# Mutating a nanobody against a cytochrome c domain-containing protein

The target is a cytochrome c domain-containing protein from Betaproteobacteria: MKRLFSQGLFAALALCAFSTSYAASSPEVEALVKEGHRLFTTEKFNGNGRVCETCHVAGGKTAGHLPNGKPMPSLMNAAAVFPRVRHGQVTSLEDQVRKCVGGAIEGTPPEYGSKELGALSVYITSLSEGKAIELGGTPQ

The starting binder is a 115-residue nanobody: QVQLQESGGGLVQAGGSLRLSCAVSGISIILRTMYWYRQAPGKQRELVAIIHAADLMIYADSAKGRFTISRDNTKNTVYLQMDNLKPEDTAVYYCNAIIDGREYWGQGTQVTVSS

Predicted complex (target, then binder):
């Protein structure tokens, strides 16, 4: 009864089950994610000794703290809420990364178009893959 | 000076496809986040797709599964492939970049999907 096609579709679905071990992003993307994570956890940007992970705990995957101890949201889904508009000011993800480096870290923000800013942006974006776009949203 | 120029719009029947292009000059798009927006008549401009550094991509729900954002770094050009077009996709499509809080927009390209 229909087993023939269903079994054939099952074989194809079994191949789809193997595709749940999807090949990762391109090697170039994976390298940037790793470099972005390294920068996130270790780079001080010639600032006050803080790194991104000082405030964005657990690689940004859990809620963290501002320097004054107030809680702040995780970076999960953060890239998906950009560009963000607040008080008439538009902010890209890259703008926000540079603001955090110049602010909380008191460091030298990486320049637009640099590999450092790109790698950090790719790392943060990797935390949001598959999330819906949230226009005007705020990272929690 | 940064300039964005969209092309590839036009009239297409429902179910058809179009590829939009955004030629960028004055800056490199390498490792830079680029955006596609659209604005239908009488509606607010809405975000359709984002391509982040290293080609990580995010889509609005209305675009998922039908639209594909991409770029060619050697041509400094961003693309929006639109498949299975619907009349609801009728809009002016804009590419956009944001650098240091400043928005850069193209002039837009009209997409009209007839039933």
């Amino acid at each position: 009864m229909k087993r023939l096609f269903s079994q054939g579709l099952f074989a194809a679905l079994a191949l789809c089950a193997f595709s749940t071990s999807y090949a990762a992003s391109s090697p170039e993307v994976e390298a940037l994610v790793k470099e972005g994570h390294r920068l996130f956890t270790t780079e001080k940007f010639n600032g006050n000794g803080r790194v991104c992970e000082t405030c964005h705990v657990a690689g940004g995957k859990t809620a963290g703290h501002l320097p004054n101890g107030k809680p702040m949201p995780s970076l999960m889904n953060a890239a998906a809420v950009f560009p963000r508009v607040r008080h008439g000011q538009v902010t890209s993800l890259e703008d926000q990364v540079r603001k955090c480096v110049g602010g909380a870290i008191e460091g030298t923000p990486p320049e637009y178009g640099s590999k450092e800013l790109g790698a950090l942006s790719v790392y943060i974006t990797s935390l949001s893959e598959g999330k819906a776009i949230e226009l005007g949203g705020t990272p929690q | 000076q940064v300039q964005l120029q969209e092309s590839g719009g036009g009239l297409v029947q429902a179910g058809g496809s179009l590829r939009l292009s955004c030629a960028v000059s004055g800056i490199s798009i390498i490792l830079r986040t680029m955006y596609w927006y659209r604005q239908a008549p009488g509606k607010q401009r809405e975000l359709v797709a984002i391509i982040h550094a290293a080609d990580l991509m995010i889509y609005a729900d209305s675009a998922k599964g039908r639209f594909t954002i991409s770029r060619d770094n050697t041509k400094n050009t961003v693309y929006l492939q639109m498949d299975n077009l619907k009349p609801e996709d009728t809009a002016v499509y804009y590419c956009n970049a944001i650098i240091d809080g400043r928005e850069y927009w193209g002039q837009g390209t009209q997409v009209t999907v007839s039933s």

Numbering is sequential along each chain and follows no antibody scheme. All structures and binding changes here are computed, not measured.

The site spans helices and neighboring loops. The nanobody's CDR2 initially lies against target V29, L32, V122, T125 and I133, a largely nonpolar surface. CDR1 meets target P83, E94 and K115, while CDR3 runs past target V90, D95 and Y112. Each mutant is built on and compared with the working design, the best so far.

## I58R

Binder I58, in CDR2, rests against target I133. The prediction for I58R is a large improvement, and it enters the working design.

Arginine keeps the I133 contact, reaches target T125 and hydrogen bonds to the backbone of target A79. Elsewhere, binder T33 loses its backbone bond to target E94. The gain probably comes from a longer side chain that can both pack and donate a hydrogen bond.

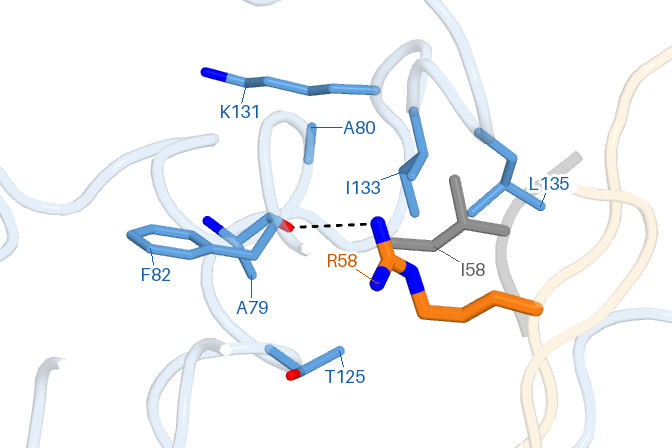
I58R near target A79, T125 and I133, with the old side chain gray, the new one orange and target residues blue. Here and below, any dashes link polar atoms that lie close in one sampled model; the text follows the consensus of the predictions, so the two can differ.

## A54G and G101Q

Binder A54, in CDR2, touches target E28, V29 and L32, while G101, in CDR3, bonds through its backbone to target Q89 and D95. Predicted binding is enhanced by the pair, and both are carried forward.

G54 only grazes its helix. Q101 keeps the backbone bonds and adds hydrogen bonds to target T91, K99 and the V90 backbone. An amide filling this polar spot is the likelier cause, though neither mutation is tested alone.

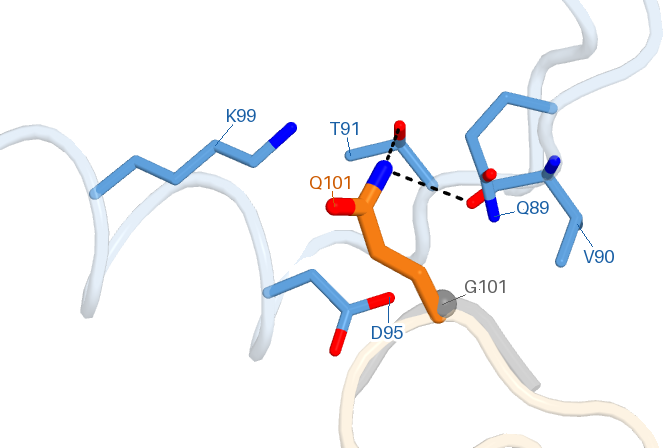
G101Q with target Q89, V90, T91, D95 and K99.

## T33I and I98F

Binder T33, in CDR1, hydrogen bonds to target E94, and I98, in CDR3, sits against target P83, V90 and S92. Under these mutations, predicted affinity goes down sharply, so neither is kept.

I33 still touches E94 but cannot bond through its side chain, and F98 loses S92. Binder Q101 also loses its bonds to target V90 and K99. Depriving a carboxylate of its partner could be costly, as could a bulky ring displacing CDR3.

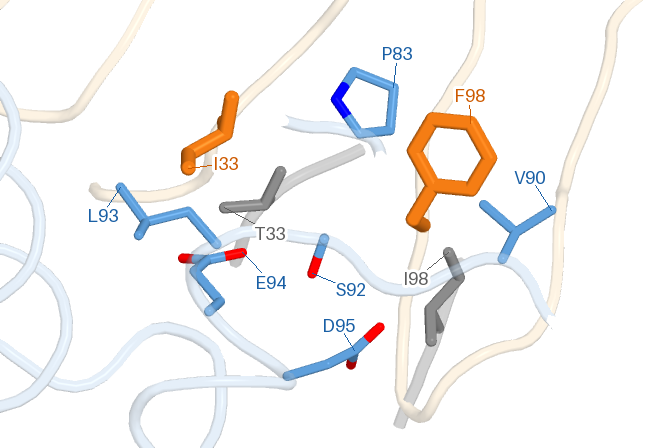
T33I and I98F with target P83, V90, S92 and E94.

## L31Q and Y35F

In CDR1, binder L31 contacts target K115, and Y35 contacts target P83. With this pair, the interface is expected to become much weaker. The working design stays as it is.

The binder shifts, bringing Q31 against target L32, G118 and V122, while F35 remains on P83. Binder R58 and Q101 lose their bonds to the target backbone. The shift may explain the loss, but it cannot be assigned to either mutation.

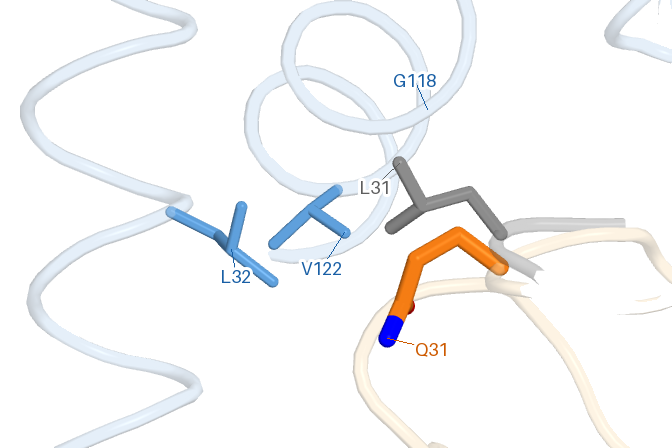
L31Q near target L32, G118 and V122, with the old binder laid onto the new pose.

## R32V and D100S

Binder R32, in CDR1, touches target G113. Binder D100, in CDR3, leans on target Y112 and bonds through its backbone to target D95 and Y112. The mutations are predicted to weaken binding greatly and are dropped.

V32 hardly reaches G113, S100 retains only the Y112 bond, and binder Q101 loses its bond to target K99. The shorter side chains plausibly loosen this edge of the interface.

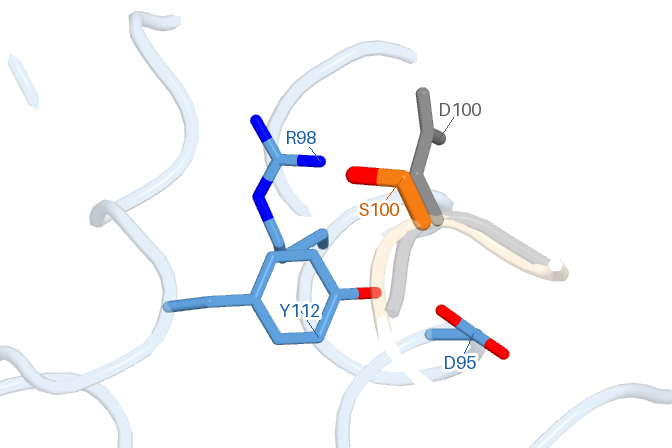
D100S with target D95, R98 and Y112.

## Y35D and R58G

Binder Y35 lies on target P83, while R58 touches target T125 and I133 and bonds to the A79 backbone. Taken together, the mutations appear to strongly disfavor binding in the model, and both are discarded.

D35 and G58 make only glancing contact. The binder shifts, and its framework residue L47 leaves target I133. Removing two large side chains probably costs too much packing, although their separate effects are unknown.

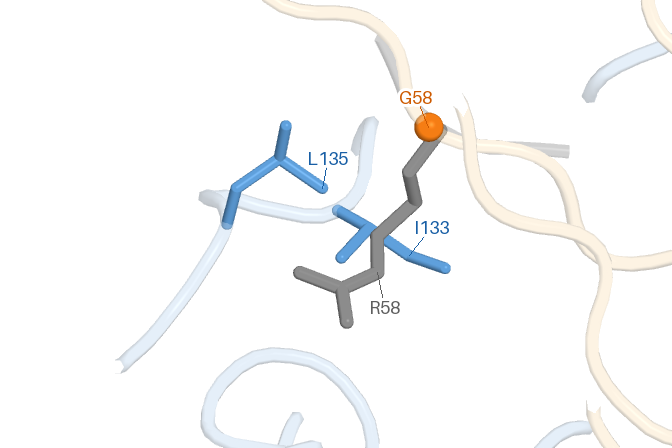
R58G near target I133 and L135, with the old binder laid onto the new pose.

## H52R and M57A

In CDR2, binder H52 just brushes target E94, V122 and T125, and M57 has no consistent target contact. The computed outcome is a probable improvement, and both join the working design.

R52 forms a salt bridge with target E94, hydrogen bonds to T125 and lies against L93, while A57 stays out of contact. Binder R58 moves its bond from the backbone of target A79 to that of T125, and binder K64 gains one to the backbone of target G130. Arginine's reach and charge likely explain the gain, but M57A may contribute indirectly.

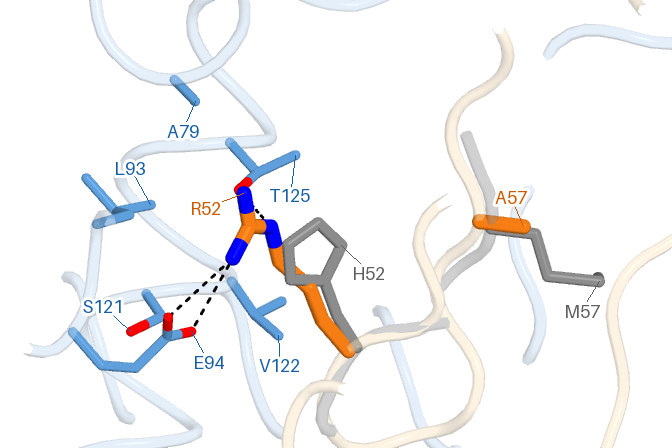
H52R and M57A with target L93, E94 and T125.

## I99K and E103H

In CDR3, binder I99 rests on target Y112, and E103 on target V90. Modelled binding is essentially unaffected by the pair, which is not adopted.

Both new residues keep the same partners, with small packing changes nearby. Lysine's hydrocarbon stem can presumably replace isoleucine against the aromatic ring.

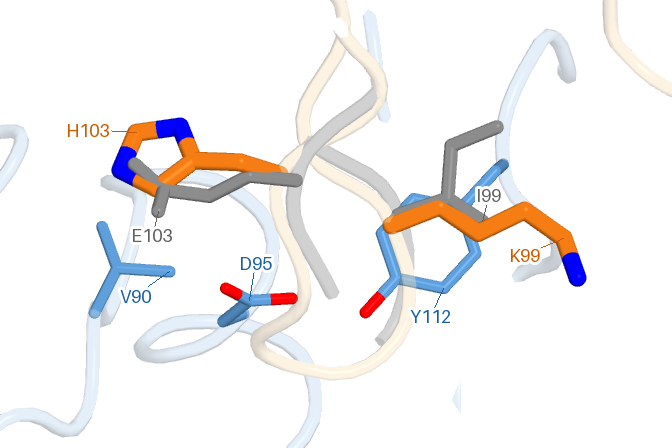
I99K and E103H with target V90, D95 and Y112.

## Q101H and E103Q

Binder Q101 hydrogen bonds to target Q89, V90, T91, D95 and K99, and E103 touches V90. Under these mutations, predicted affinity holds steady, and the working design is unchanged.

H101 keeps the bonds to V90, T91 and D95 but not those to Q89 and K99. Q103 stays on V90. The retained bonds may be the ones that matter most.

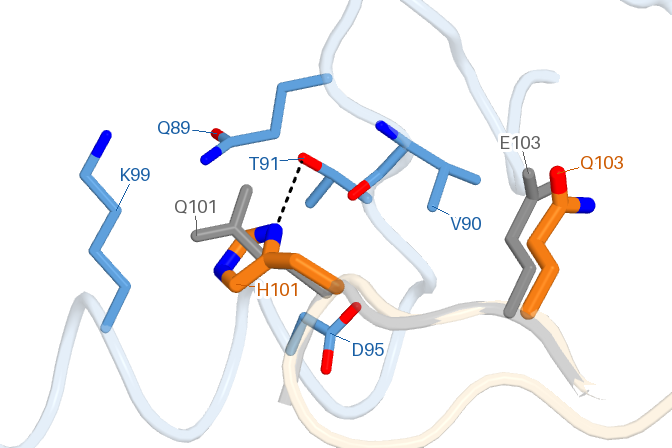
Q101H and E103Q with target Q89, V90, T91, D95 and K99.

## Y59F and E103Y

Binder Y59, in CDR2, pairs backbone to backbone with target I133, and E103 contacts target V90. The interface is expected to become neither stronger nor weaker, so the mutant is set aside.

Both contacts persist. A main-chain bond has no need of the tyrosine hydroxyl, which likely explains the tolerance at 59. The ring at 103 finds no new partner.

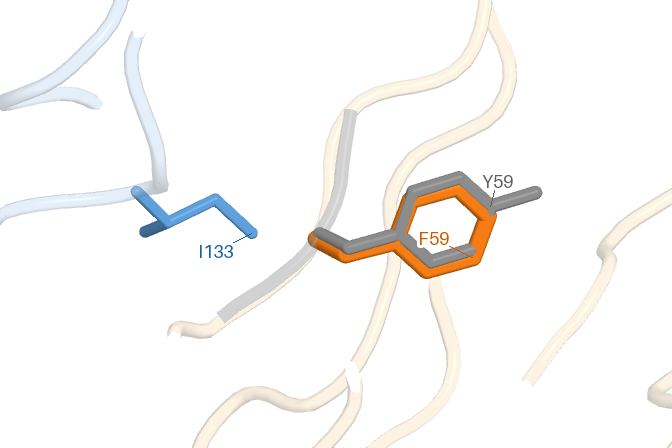
Y59F with target I133.

## L56P and D100S

Binder L56, in CDR2, nestles against target V29, V122 and T125, while D100 bonds through its backbone to target D95 and Y112. The pair is predicted to weaken binding greatly and is not kept.

S100 preserves the aspartate's contacts this time. P56, however, only skims the valines, and binder R58 loses its hold on target T125. Lost hydrophobic packing, perhaps with backbone strain from proline, is a likely cause. D100S remains suspect too, since both mutants containing it fare badly.

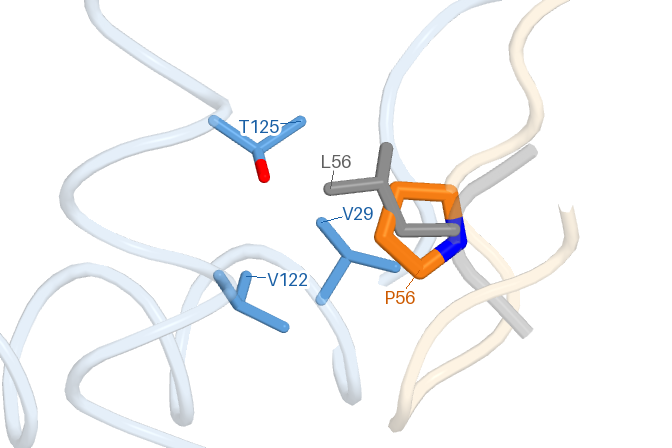
L56P with target V29, V122 and T125.

## R58T

Binder R58 now lies against target T125 and bonds to its backbone. Taken on its own, R58T appears binding-neutral in the model, and arginine stays.

Threonine gives up T125 and touches target I133, as the original isoleucine did. Arginine at 58 may matter less now that binder R52 also engages T125, which suggests that a mutation's value depends on its neighbors.

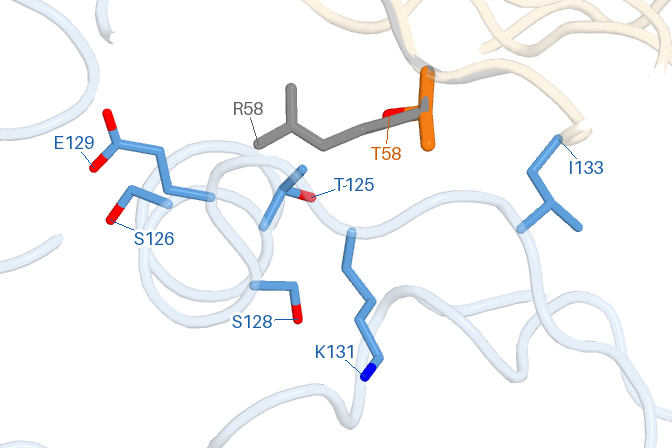
R58T with target T125, S128, K131 and I133.

## R102Q

Binder R102, in CDR3, makes no lasting contact with the target. The prediction for R102Q is a probable wash, and it is not adopted.

Glutamine makes no lasting contact either, so the charge here seems to matter little.

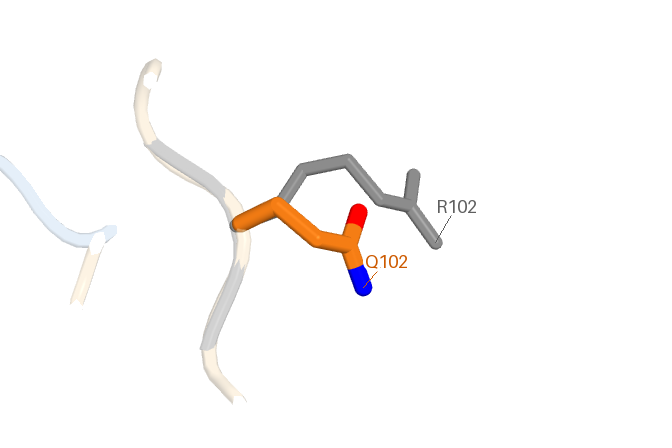
R102Q, with no target residue close enough to be drawn.

## R52G and E103K

Binder R52 forms a salt bridge with target E94 and engages L93 and T125, while E103 touches target V90. Predicted binding is diminished by the pair, and the working design stands.

G52 loses all those contacts, whereas K103 stays on V90. Binder R58 swings from target T125 back to A79 and I133. Losing R52 is the simplest explanation, though the charge reversal at 103 cannot be excluded.

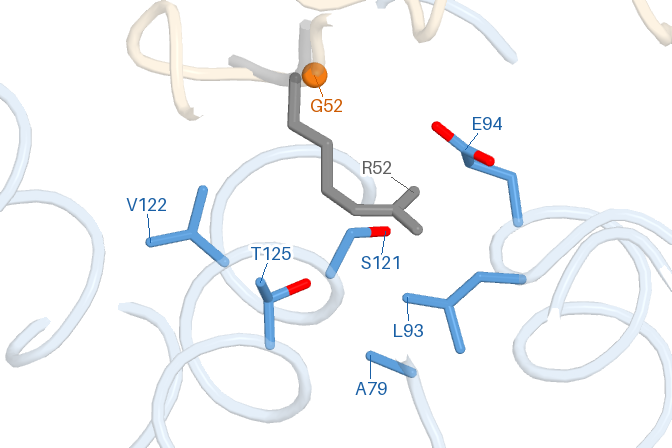
R52G with target A79, L93, E94 and T125.

## Q101N and E103A

Binder Q101 bonds to the target's Q89–T91 strand and to D95 and K99, and E103 rests on target V90. Under these mutations, computed affinity holds steady, and neither is carried forward.

Like histidine, N101 keeps the bonds to V90, T91 and D95, which seem sufficient. A103 scarcely reaches V90, while binder Y37 and W105 pick up target P139 and binder K64 loses its bond to target G130.

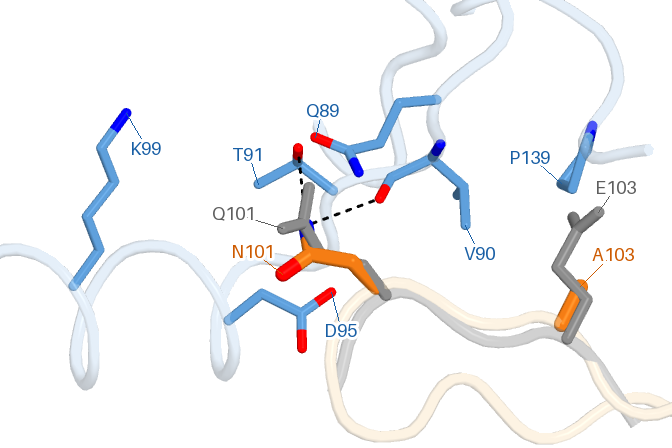
Q101N and E103A with target Q89, V90, T91, D95 and P139.

## The final design

The best design carries H52R, A54G, M57A, I58R and G101Q: QVQLQESGGGLVQAGGSLRLSCAVSGISIILRTMYWYRQAPGKQRELVAIIRAGDLARYADSAKGRFTISRDNTKNTVYLQMDNLKPEDTAVYYCNAIIDQREYWGQGTQVTVSS

It is predicted to bind far better than the starting nanobody, and its interface is modelled with confidence.

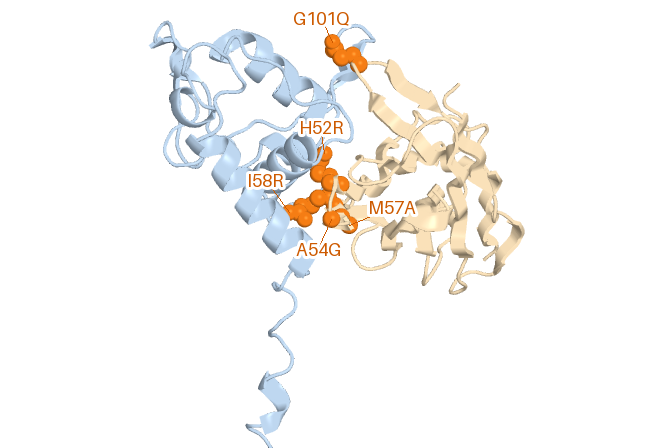
The whole final complex, with the target pale blue, the binder pale orange and side chains that differ from the start as orange spheres.

## What this target wants from a binder

The predictions favor nonpolar packing combined with polar side chains that reach the target's backbone and charged groups. In CDR2, that means arginine at 52 for target E94 and T125, and leucine at 56 for target V29 and V122. Arginine suits 58, though threonine serves about as well once R52 is present. Binder L47 and I50 cover target I133.

In CDR3, position 101 favors glutamine, histidine or asparagine, each able to bond to target T91 and the V90 backbone. Binder positions 59, 99 and 102 tolerate the replacements tried, and 103 accepts varied side chains.

The predictions argue against proline at 56, glycine at 52 or 58, and serine at 100. They also favor keeping binder L31, R32, the T33 hydroxyl at target E94, and Y35 and I98 on target P83. These cautions all come from paired mutations, so each residue's share is uncertain.